Student: The target is an ArnR1-like winged helix-turn-helix domain-containing protein from the TACK group.

Target sequence: MEPLRSKRTPYEIVWQILDYCRKPRKLTQIIQACNLNTSRAKKYLELLISKEMLSKNEEKYKTTKKGLNYLNLMQEVYQALFS

Starting binder sequence: DSEKMREFRRLIKLIIKLLRKGVSPSDILEIAIEKAEDEEIRDYIRWAKEEIDEAEERGEKREELLPMLHHLLQKIYFNLVSEEEEEEEEEEED

Structure prediction before any mutation:
Amino acid sequence: MEPLRSKRTPYEIVWQILDYCRKPRKLTQIIQACNLNTSRAKKYLELLISKEMLSKNEEKYKTTKKGLNYLNLMQEVYQALFS
Amino acid sequence: DSEKMREFRRLIKLIIKLLRKGVSPSDILEIAIEKAEDEEIRDYIRWAKEEIDEAEERGEKREELLPMLHHLLQKIYFNLVSEEEEEEEEEEED
């Protein structure tokens, strides 16, 4: 029995985090908005920070210029797959 | 932005144009290999083409290959971003 969000690829989760964090967000907001648990959220956030696509300042996470470049470019690829 | 990242983004824009024209993922990646100037970029794209070609040999169709291509490009991008940051890094080490 598959719920409403039965499958998300790591890519979809990364997209949701980067898109949601266009404005500074706290960890608890990210967990709720992206439907993650604390452990999974911290892993994705650490990954994105390590690649400098996300930055952390005073307990808030914000998508960097590099993160925005990734988000926009890969969205164009995605759209081209279905045009 | 590093030289490698700028080249990869240019190649991605080429890939987007070819996707919109309906070119097969394997042919798209072959063209991108020929256009690549940086050896690391070329190696990444060659790796992606090997993955696509193996999937085709297994009988996977375009509808399955396109999401695969998308994922492969994401992996390459993440690797290059990491390298870009290392080159630009202002690390404070003691």
């Amino acid at each position: 029995m598959e719920p409403l969000r039965s499958k998300r690829t790591p890519y979809e989760i990364v997209w949701q985090i980067l898109d949601y964090c266009r404005k500074p967000r706290k960890l608890t907001q990210i967990i709720q908005a992206c439907n993650l648990n604390t452990s999974r959220a911290k892993k994705y956030l650490e990954l994105l920070i390590s690649k400098e696509m996300l930055s952390k300042n005073e307990e808030k996470y914000k998508t960097t210029k590099k993160g925005l470049n990734y988000l926009n470019l890969m969205q164009e690829v995605y759209q081209a797959l279905f045009s | 932005d590093s030289e490698k990242m700028r080249e990869f983004r240019r190649l991605i824009k080429l890939i987007i144009k070819l996707l919109r024209k309906g070119v097969s993922p394997s042919d798209i990646l072959e063209i991108a290999i020929e256009k690549a100037e940086d050896e690391e970029i070329r190696d990444y794209i060659r790796w992606a083409k090997e993955e696509i070609d193996e999937a085709e040999e297994r009988g996977e169709k375009r509808e399955e290959l396109l999401p695969m291509l998308h994922h492969l490009l994401q992996k390459i991008y993440f690797n290059l971003v990491s390298e870009e940051e290392e080159e630009e890094e202002e690390e404070e080490e003691d």

All structures and outcomes here come from computational prediction, not measurement.

Is F78L+V81I predicted to improve on the starting design's binding?

Tutor: Yes, predicted binding improves, and this design becomes the parent. Both positions lie in binder helix 4. F78 touches the target's V14, L48, M53 and Y70; leucine keeps M53 and Y70 and reaches Y11. Position 81 moves from the target's K51 to M53 and Y70. The two aliphatic side chains may fit this hydrophobic patch better together, though neither can be credited alone.

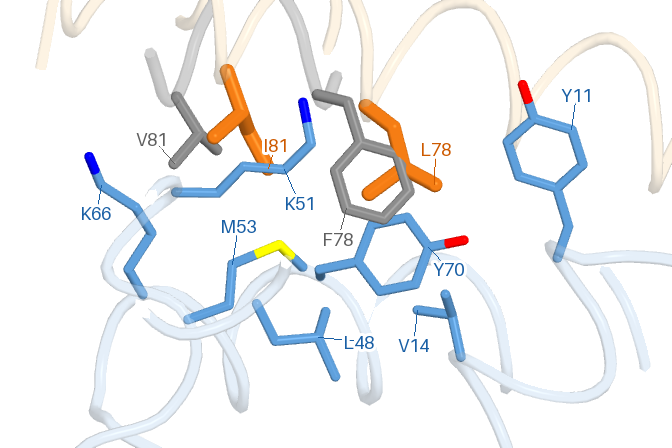
F78L+V81I near target Y11, K51, M53 and Y70, with old side chains gray, new ones orange and target residues blue. Dashes in these pictures mark polar contacts in a single prediction; some don't hold up in repeat predictions, and the text doesn't count them.

Student: Does L19A+H71I give a better, worse or equivalent binder?

Tutor: A better one, as modelled. In binder helix 1, alanine 19 keeps the target's A80 but gives up L81. In helix 4, isoleucine 71 keeps the target's Y11 but loses T9. Binder I16 and R20 now reach target A80, and binder L66 reaches F82, although R20 loses a salt bridge to E76. Perhaps the smaller residue at 19 lets helix 1 settle closer. Both substitutions carry forward.

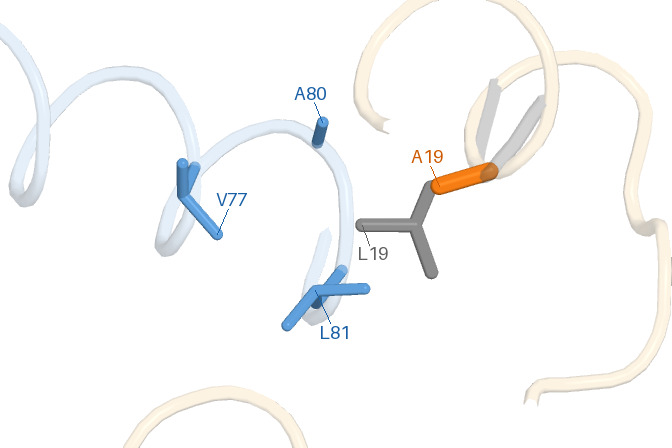
L19A beside target V77, A80 and L81.

Student: Is binding weaker or stronger with L66I+E84V?

Tutor: Weaker, by prediction. Binder 66 touches the target's L81 and F82 either way, while valine 84 loses glutamate's faint contact with target K66. The binder shifts, and despite some new contacts, its I71 leaves target Y11, its Q74 no longer rests against Y70, and its S82 loses a hydrogen bond to K51. Both new residues branch close to the backbone, which may suit helix 4 less well.

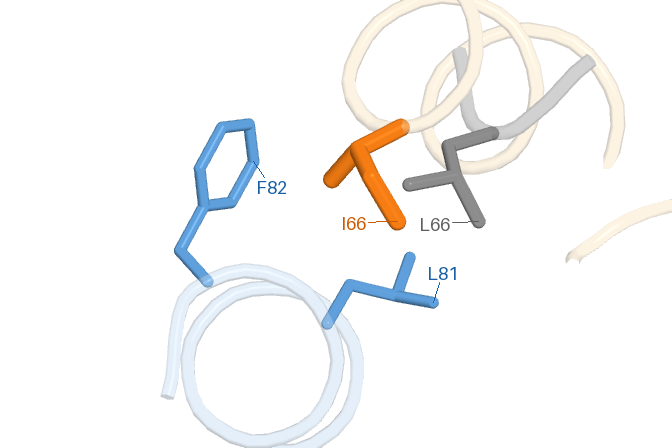
L66I beside target L81 and F82.

Student: True or false: I16W+E85G binds less tightly than the parent.

Tutor: True, and the predicted drop is large. The model finds no reliable placement for the binder. In the parent, I16 nestles against the target's E76, V77 and A80, and E85 lies by its K51 and E52. Tryptophan may be too bulky, and glycine may loosen helix 4, outweighing any relief from repulsion between E85 and E52.

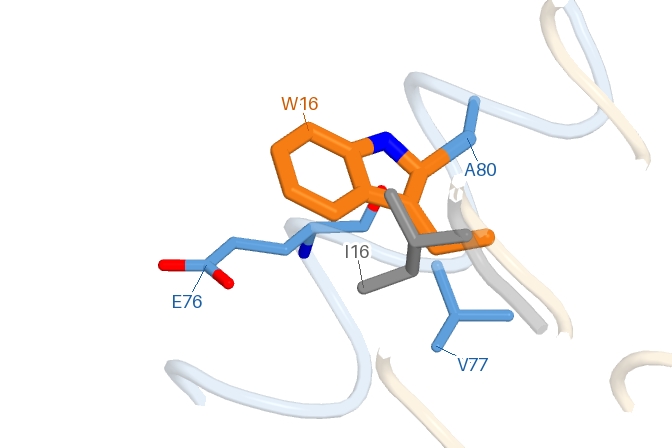
I16W with target E76, V77 and A80.

Student: Is R9P a poorer binder than the parent?

Tutor: Yes, it is expected to be poorer. Proline still touches the target's L73, as arginine does. Farther off, binder L78 gains a backbone hydrogen bond to target K51, and binder E85 moves away from K51 and E52. These changes don't clearly explain the loss. Proline lacks a backbone amide hydrogen, so it probably disturbs helix 1.

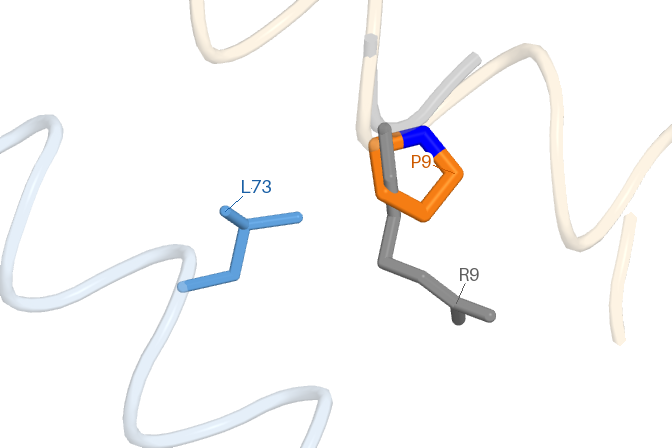
R9P next to target L73.

Student: What does A19V+H70W do to affinity?

Tutor: It reduces predicted affinity. Valine 19 regains the target's L81. Tryptophan 70, in binder helix 4, keeps histidine's contacts with target V77 and Y78 and its hydrogen bond to the M74 backbone, and adds M1, L4, E12, W15, L81 and F82. However, binder L66 loses target F82, and binder L69 loses L81. The added bulk may displace neighbours that already fit.

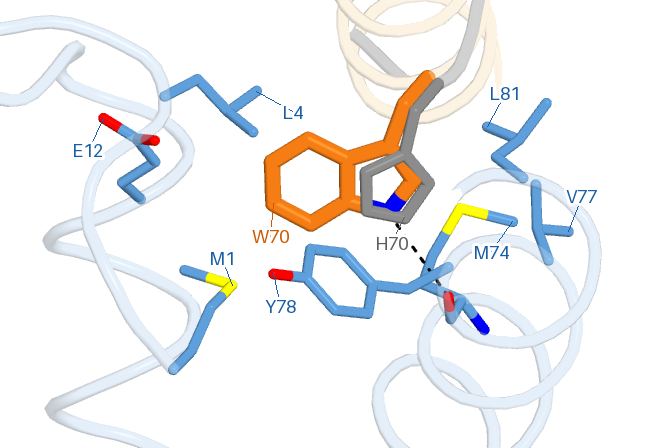
H70W among target M1, L4, E12, M74, V77, Y78 and L81.

Student: Compared with the parent, does L73V improve binding?

Tutor: No, computed binding declines. The binder's L73, in helix 4, only grazes target M74 and V77. Valine sits more firmly against M74, but binder Y77 loses its contact with the target's own L73. Leucine may matter here mainly by supporting the helix and positioning its neighbours.

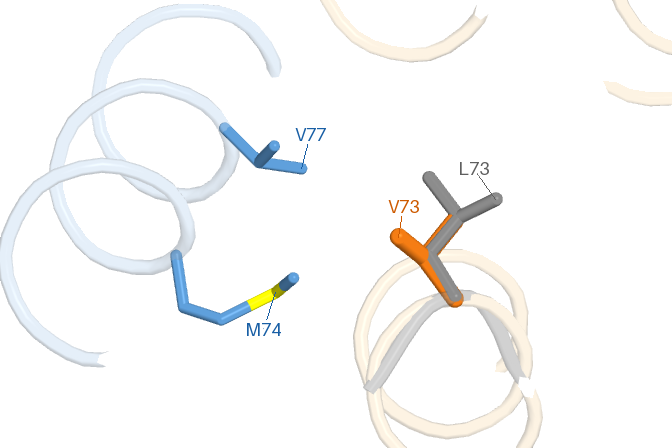
L73V near target M74 and V77.

Student: How does I16F+Q74N rate: better, worse or equivalent?

Tutor: Far worse in the prediction, with no trustworthy arrangement of the complex. The parent's Q74, in helix 4, lies against the target's Y11, Y70 and M74 and hydrogen-bonds to Y70. Asparagine may be too short to fill that space, while phenylalanine may crowd the site that I16 occupies by target V77. Either could be responsible.

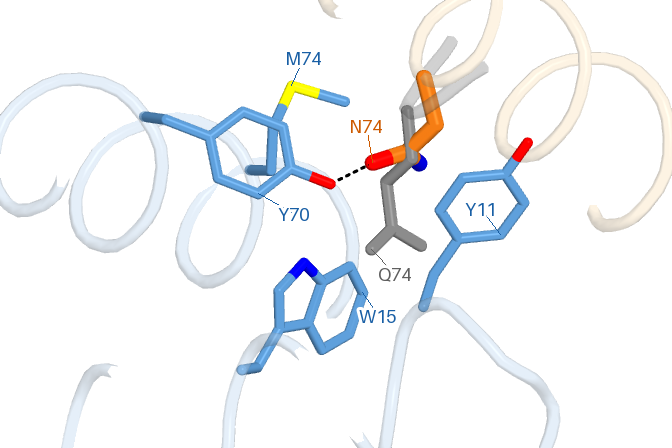
Q74N with target Y11, W15, Y70 and M74.

Student: Weaker or stronger with I71V+L78V?

Tutor: Much weaker, as modelled. Binder 71 no longer holds contact with the target's Y11, and binder 78 keeps Y11 but loses M53 and Y70. Binder E85 also leaves target K51. Both substitutions remain hydrophobic but shorten the side chain, which suggests that reach matters on this face of helix 4.

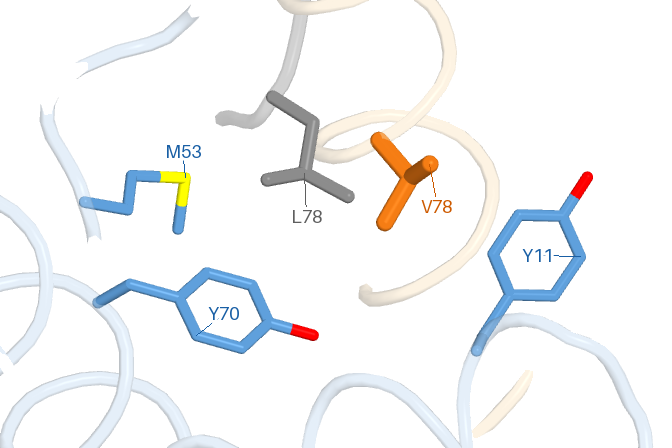
L78V facing target Y11, M53 and Y70.

Student: True or false: R20W+Y77F binds less tightly than the parent.

Tutor: True, predicted binding is far looser. Binder R20 touches the target's A80, and tryptophan adds Q79 and S83. In helix 4, Y77 lies across target Y70, L73 and M74, whereas phenylalanine keeps Y70 and turns to M53. Binder R9 loses target L73 too, and binder E85 loses K51. Uncovering the L73 and M74 patch plausibly costs more than the new contacts return.

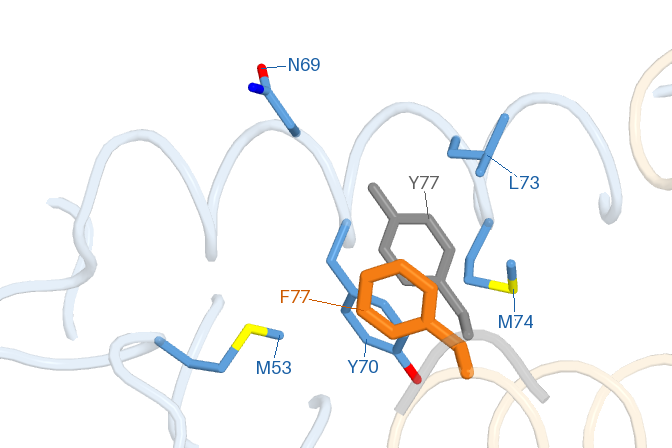
Y77F with target M53, N69, Y70, L73 and M74.

Student: Is L73V+Q74R a poorer binder than the parent?

Tutor: Yes, far poorer by prediction, and its bound position is uncertain. L73V alone is unfavorable but still yields a defined complex, so the further damage likely comes from Q74R or the pairing. Arginine would bring a charge into glutamine's place among the target's Y11, Y70 and M74, with no obvious partner to offset it.

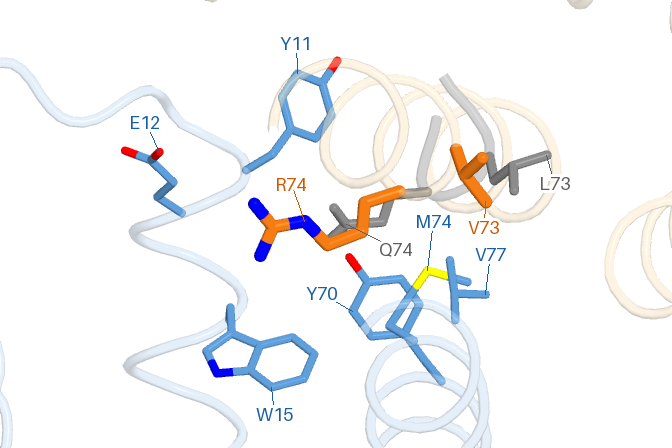
L73V+Q74R near target Y11, E12, W15, Y70, M74 and V77.

Student: What happens to affinity with I71W+Y77K?

Tutor: Predicted affinity falls sharply, and the model cannot place the binder dependably. In the parent, I71 rests on the target's Y11, and Y77 covers its Y70, L73 and M74. Lysine would trade a broad ring for a flexible, charged chain on a hydrophobic surface, and tryptophan may not fit beside Y11. Their effects can't be separated.

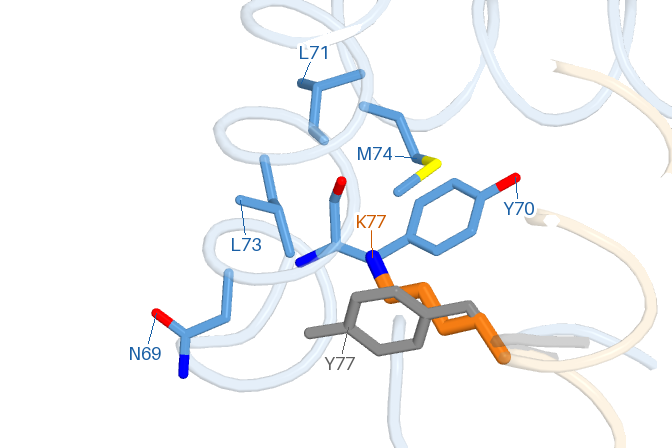
Y77K laid onto the parent's pose, with target N69, Y70, L71, L73 and M74.

Student: Does Q74M improve binding over the parent?

Tutor: Yes, modelled binding improves, and this design is the new parent. Methionine gives up glutamine's hydrogen bond to target Y70, but keeps the contacts with target Y11, Y70 and M74 and adds W15. Binder L78 gains a backbone hydrogen bond to target K51, and binder I81 gains contact with Y70. This lone substitution suggests that the aromatic pocket prefers a flexible, nonpolar side chain, consistent with the poor showing of the asparagine and arginine designs.

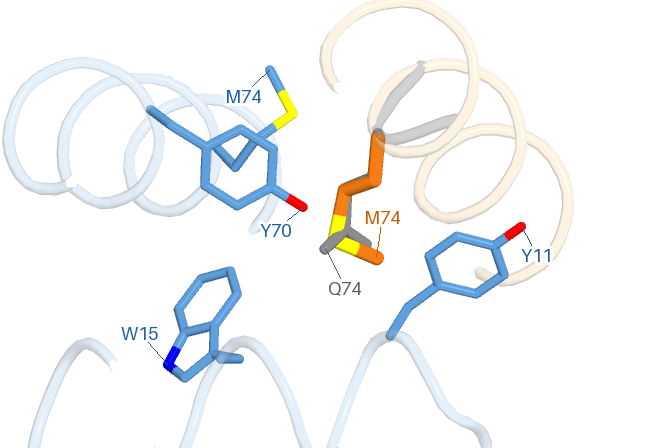
Q74M among target Y11, W15, Y70 and M74.

Student: Is K13A+P67K better, worse or equivalent?

Tutor: Worse, as computed. In binder helix 1, K13 brushes the target's L73 and E76, and alanine makes no lasting contact. In helix 4, lysine 67 touches target F82 just as proline does. Binder I12 loses target M74, and binder H70 loses L81. The direct changes are small, so the cost may lie in how the two helices sit.

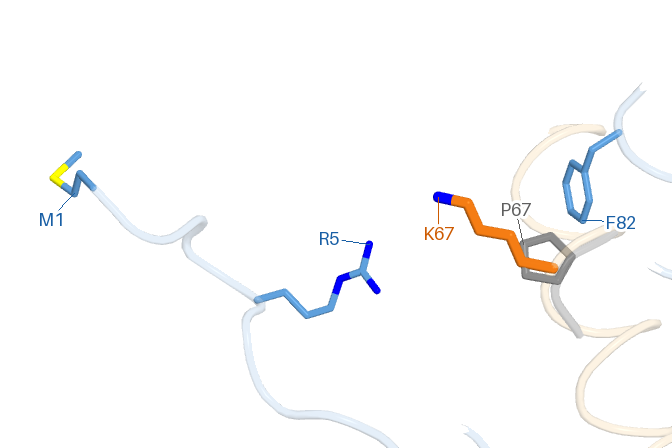
P67K near target M1, R5 and F82.

Student: Does L73F+K75R make binding weaker or stronger?

Tutor: Much weaker, the model predicts. Binder F73 only skims target M74 and V77, like leucine. Arginine 75 keeps lysine's contact with target Y11 and adds a hydrogen bond to it. Binder I81 reaches target K66 but leaves Y70, binder I12 leaves M74, and binder L78 loses its backbone bond to K51. One possibility is that the larger side chains disturb the fit of helix 4.

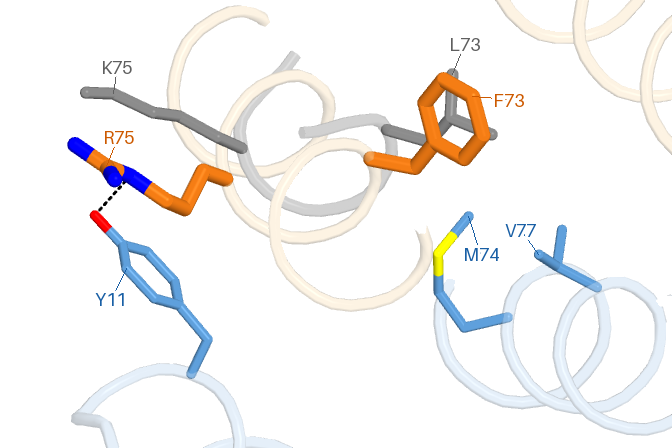
L73F+K75R with target Y11, M74 and V77.

Student: True or false: L66F+L78G binds less tightly than the parent.

Tutor: True, it is expected to bind far less tightly, and no convincing complex emerges. Glycine removes the binder side chain that meets the target's Y11, M53 and Y70, probably leaving a cavity and a floppier helix. Phenylalanine 66 also adds bulk where leucine fits against target L81 and F82, so it may share the blame.

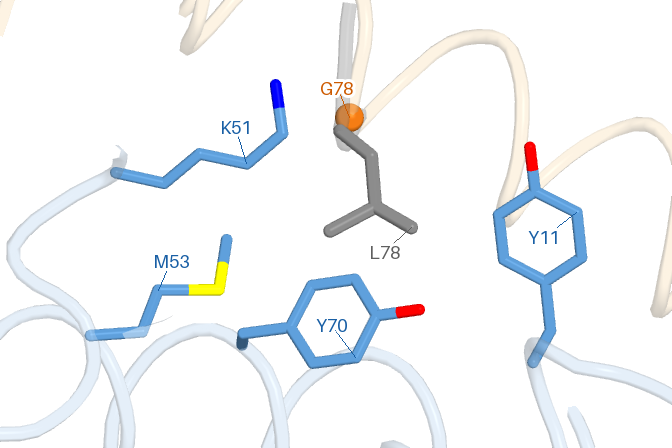
L78G with target Y11, K51, M53 and Y70.

Student: Is R20S+L78F a poorer binder than the parent?

Tutor: Yes, the prediction is poorer. Serine 20 loses arginine's contact with target A80. Phenylalanine 78 keeps target Y11, M53 and Y70 and adds L47 and L48, but lacks the backbone bond to K51. Binder K13 gains a salt bridge to target E76, yet binder I12, H70 and I71 lose M74, L81 and Y11, respectively. The ring may pry nearby contacts apart, though R20S could also contribute.

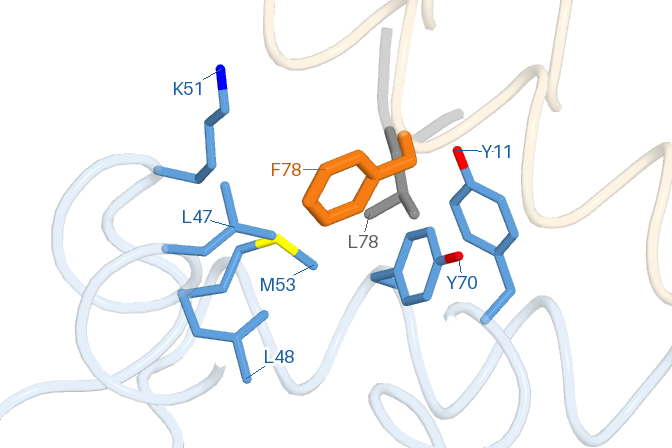
L78F among target Y11, L47, L48, K51, M53 and Y70.

Student: What does L78Q+E84D do to affinity?

Tutor: It lowers computed affinity. Glutamine 78 keeps the target's Y11 and Y70 and hydrogen-bonds to Y70, but loses M53 and the backbone bond to K51. The parent's E84 forms a salt bridge with target K66, which the shorter aspartate does not maintain. Binder I71 and I81 also lose target Y11 and K51, respectively. The new hydrogen bond apparently cannot make up for all this.

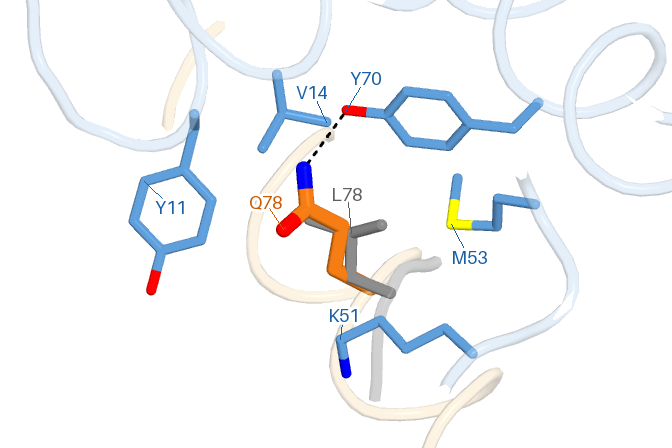
L78Q with target Y11, V14, K51, M53 and Y70.

Student: Compared with the parent, does R9Y+L78E improve binding?

Tutor: No, predicted binding declines greatly, and the binder has no dependable docking position. Glutamate would put a negative charge where L78 meets the target's Y11, M53 and Y70, and burying it is probably costly. Tyrosine also replaces R9 beside target L73, and its share of the loss is unknown.

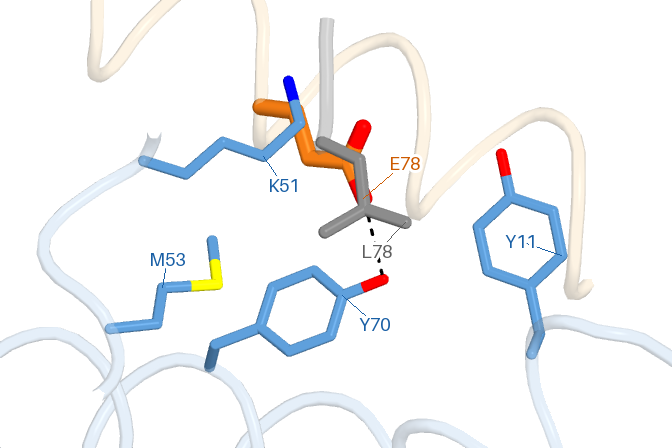
L78E with target Y11, K51, M53 and Y70.

Student: Which design is best overall?

Tutor: The Q74M design, which carries L19A+H71I+Q74M+F78L+V81I. It is predicted to bind far better than the starting design, and the model is confident in its interface.

Final sequence: DSEKMREFRRLIKLIIKLARKGVSPSDILEIAIEKAEDEEIRDYIRWAKEEIDEAEERGEKREELLPMLHILLMKIYLNLISEEEEEEEEEEED

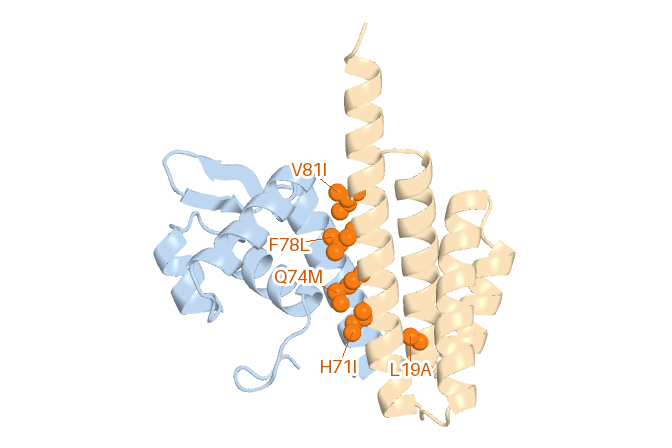
The final complex, with the target pale blue, the binder pale orange and side chains that differ from the start as orange spheres.

Student: What does this target want from a binder?

Tutor: The predictions favor a largely hydrophobic face built from helices 4 and 1. On helix 4, they favor methionine at 74 for the pocket formed by target Y11, W15, Y70 and M74. Medium-sized aliphatic residues suit the neighbouring sites: I71 against target Y11, and L78 and I81 against M53 and Y70. Binder Y77 supplies a ring across target Y70, L73 and M74, H70 bonds to the target's M74 backbone, and L66 meets L81 and F82.

On helix 1, they favor I12 and I16 along the target surface from L73 to A80, with a small alanine at 19. Polar contacts sit at the edge, where binder S82 bonds to target K51 and binder E84 pairs with K66.

The predictions disfavor proline at binder 9 and valine at 73, each tested alone. With less certainty, because the substitutions come in pairs, they disfavor charge at 74, 77 or 78, short or polar side chains at 78, and large rings at 16, 70, 71, 73 or 78. Above all, they favor side chains that fill their own sites while leaving their neighbours' contacts intact.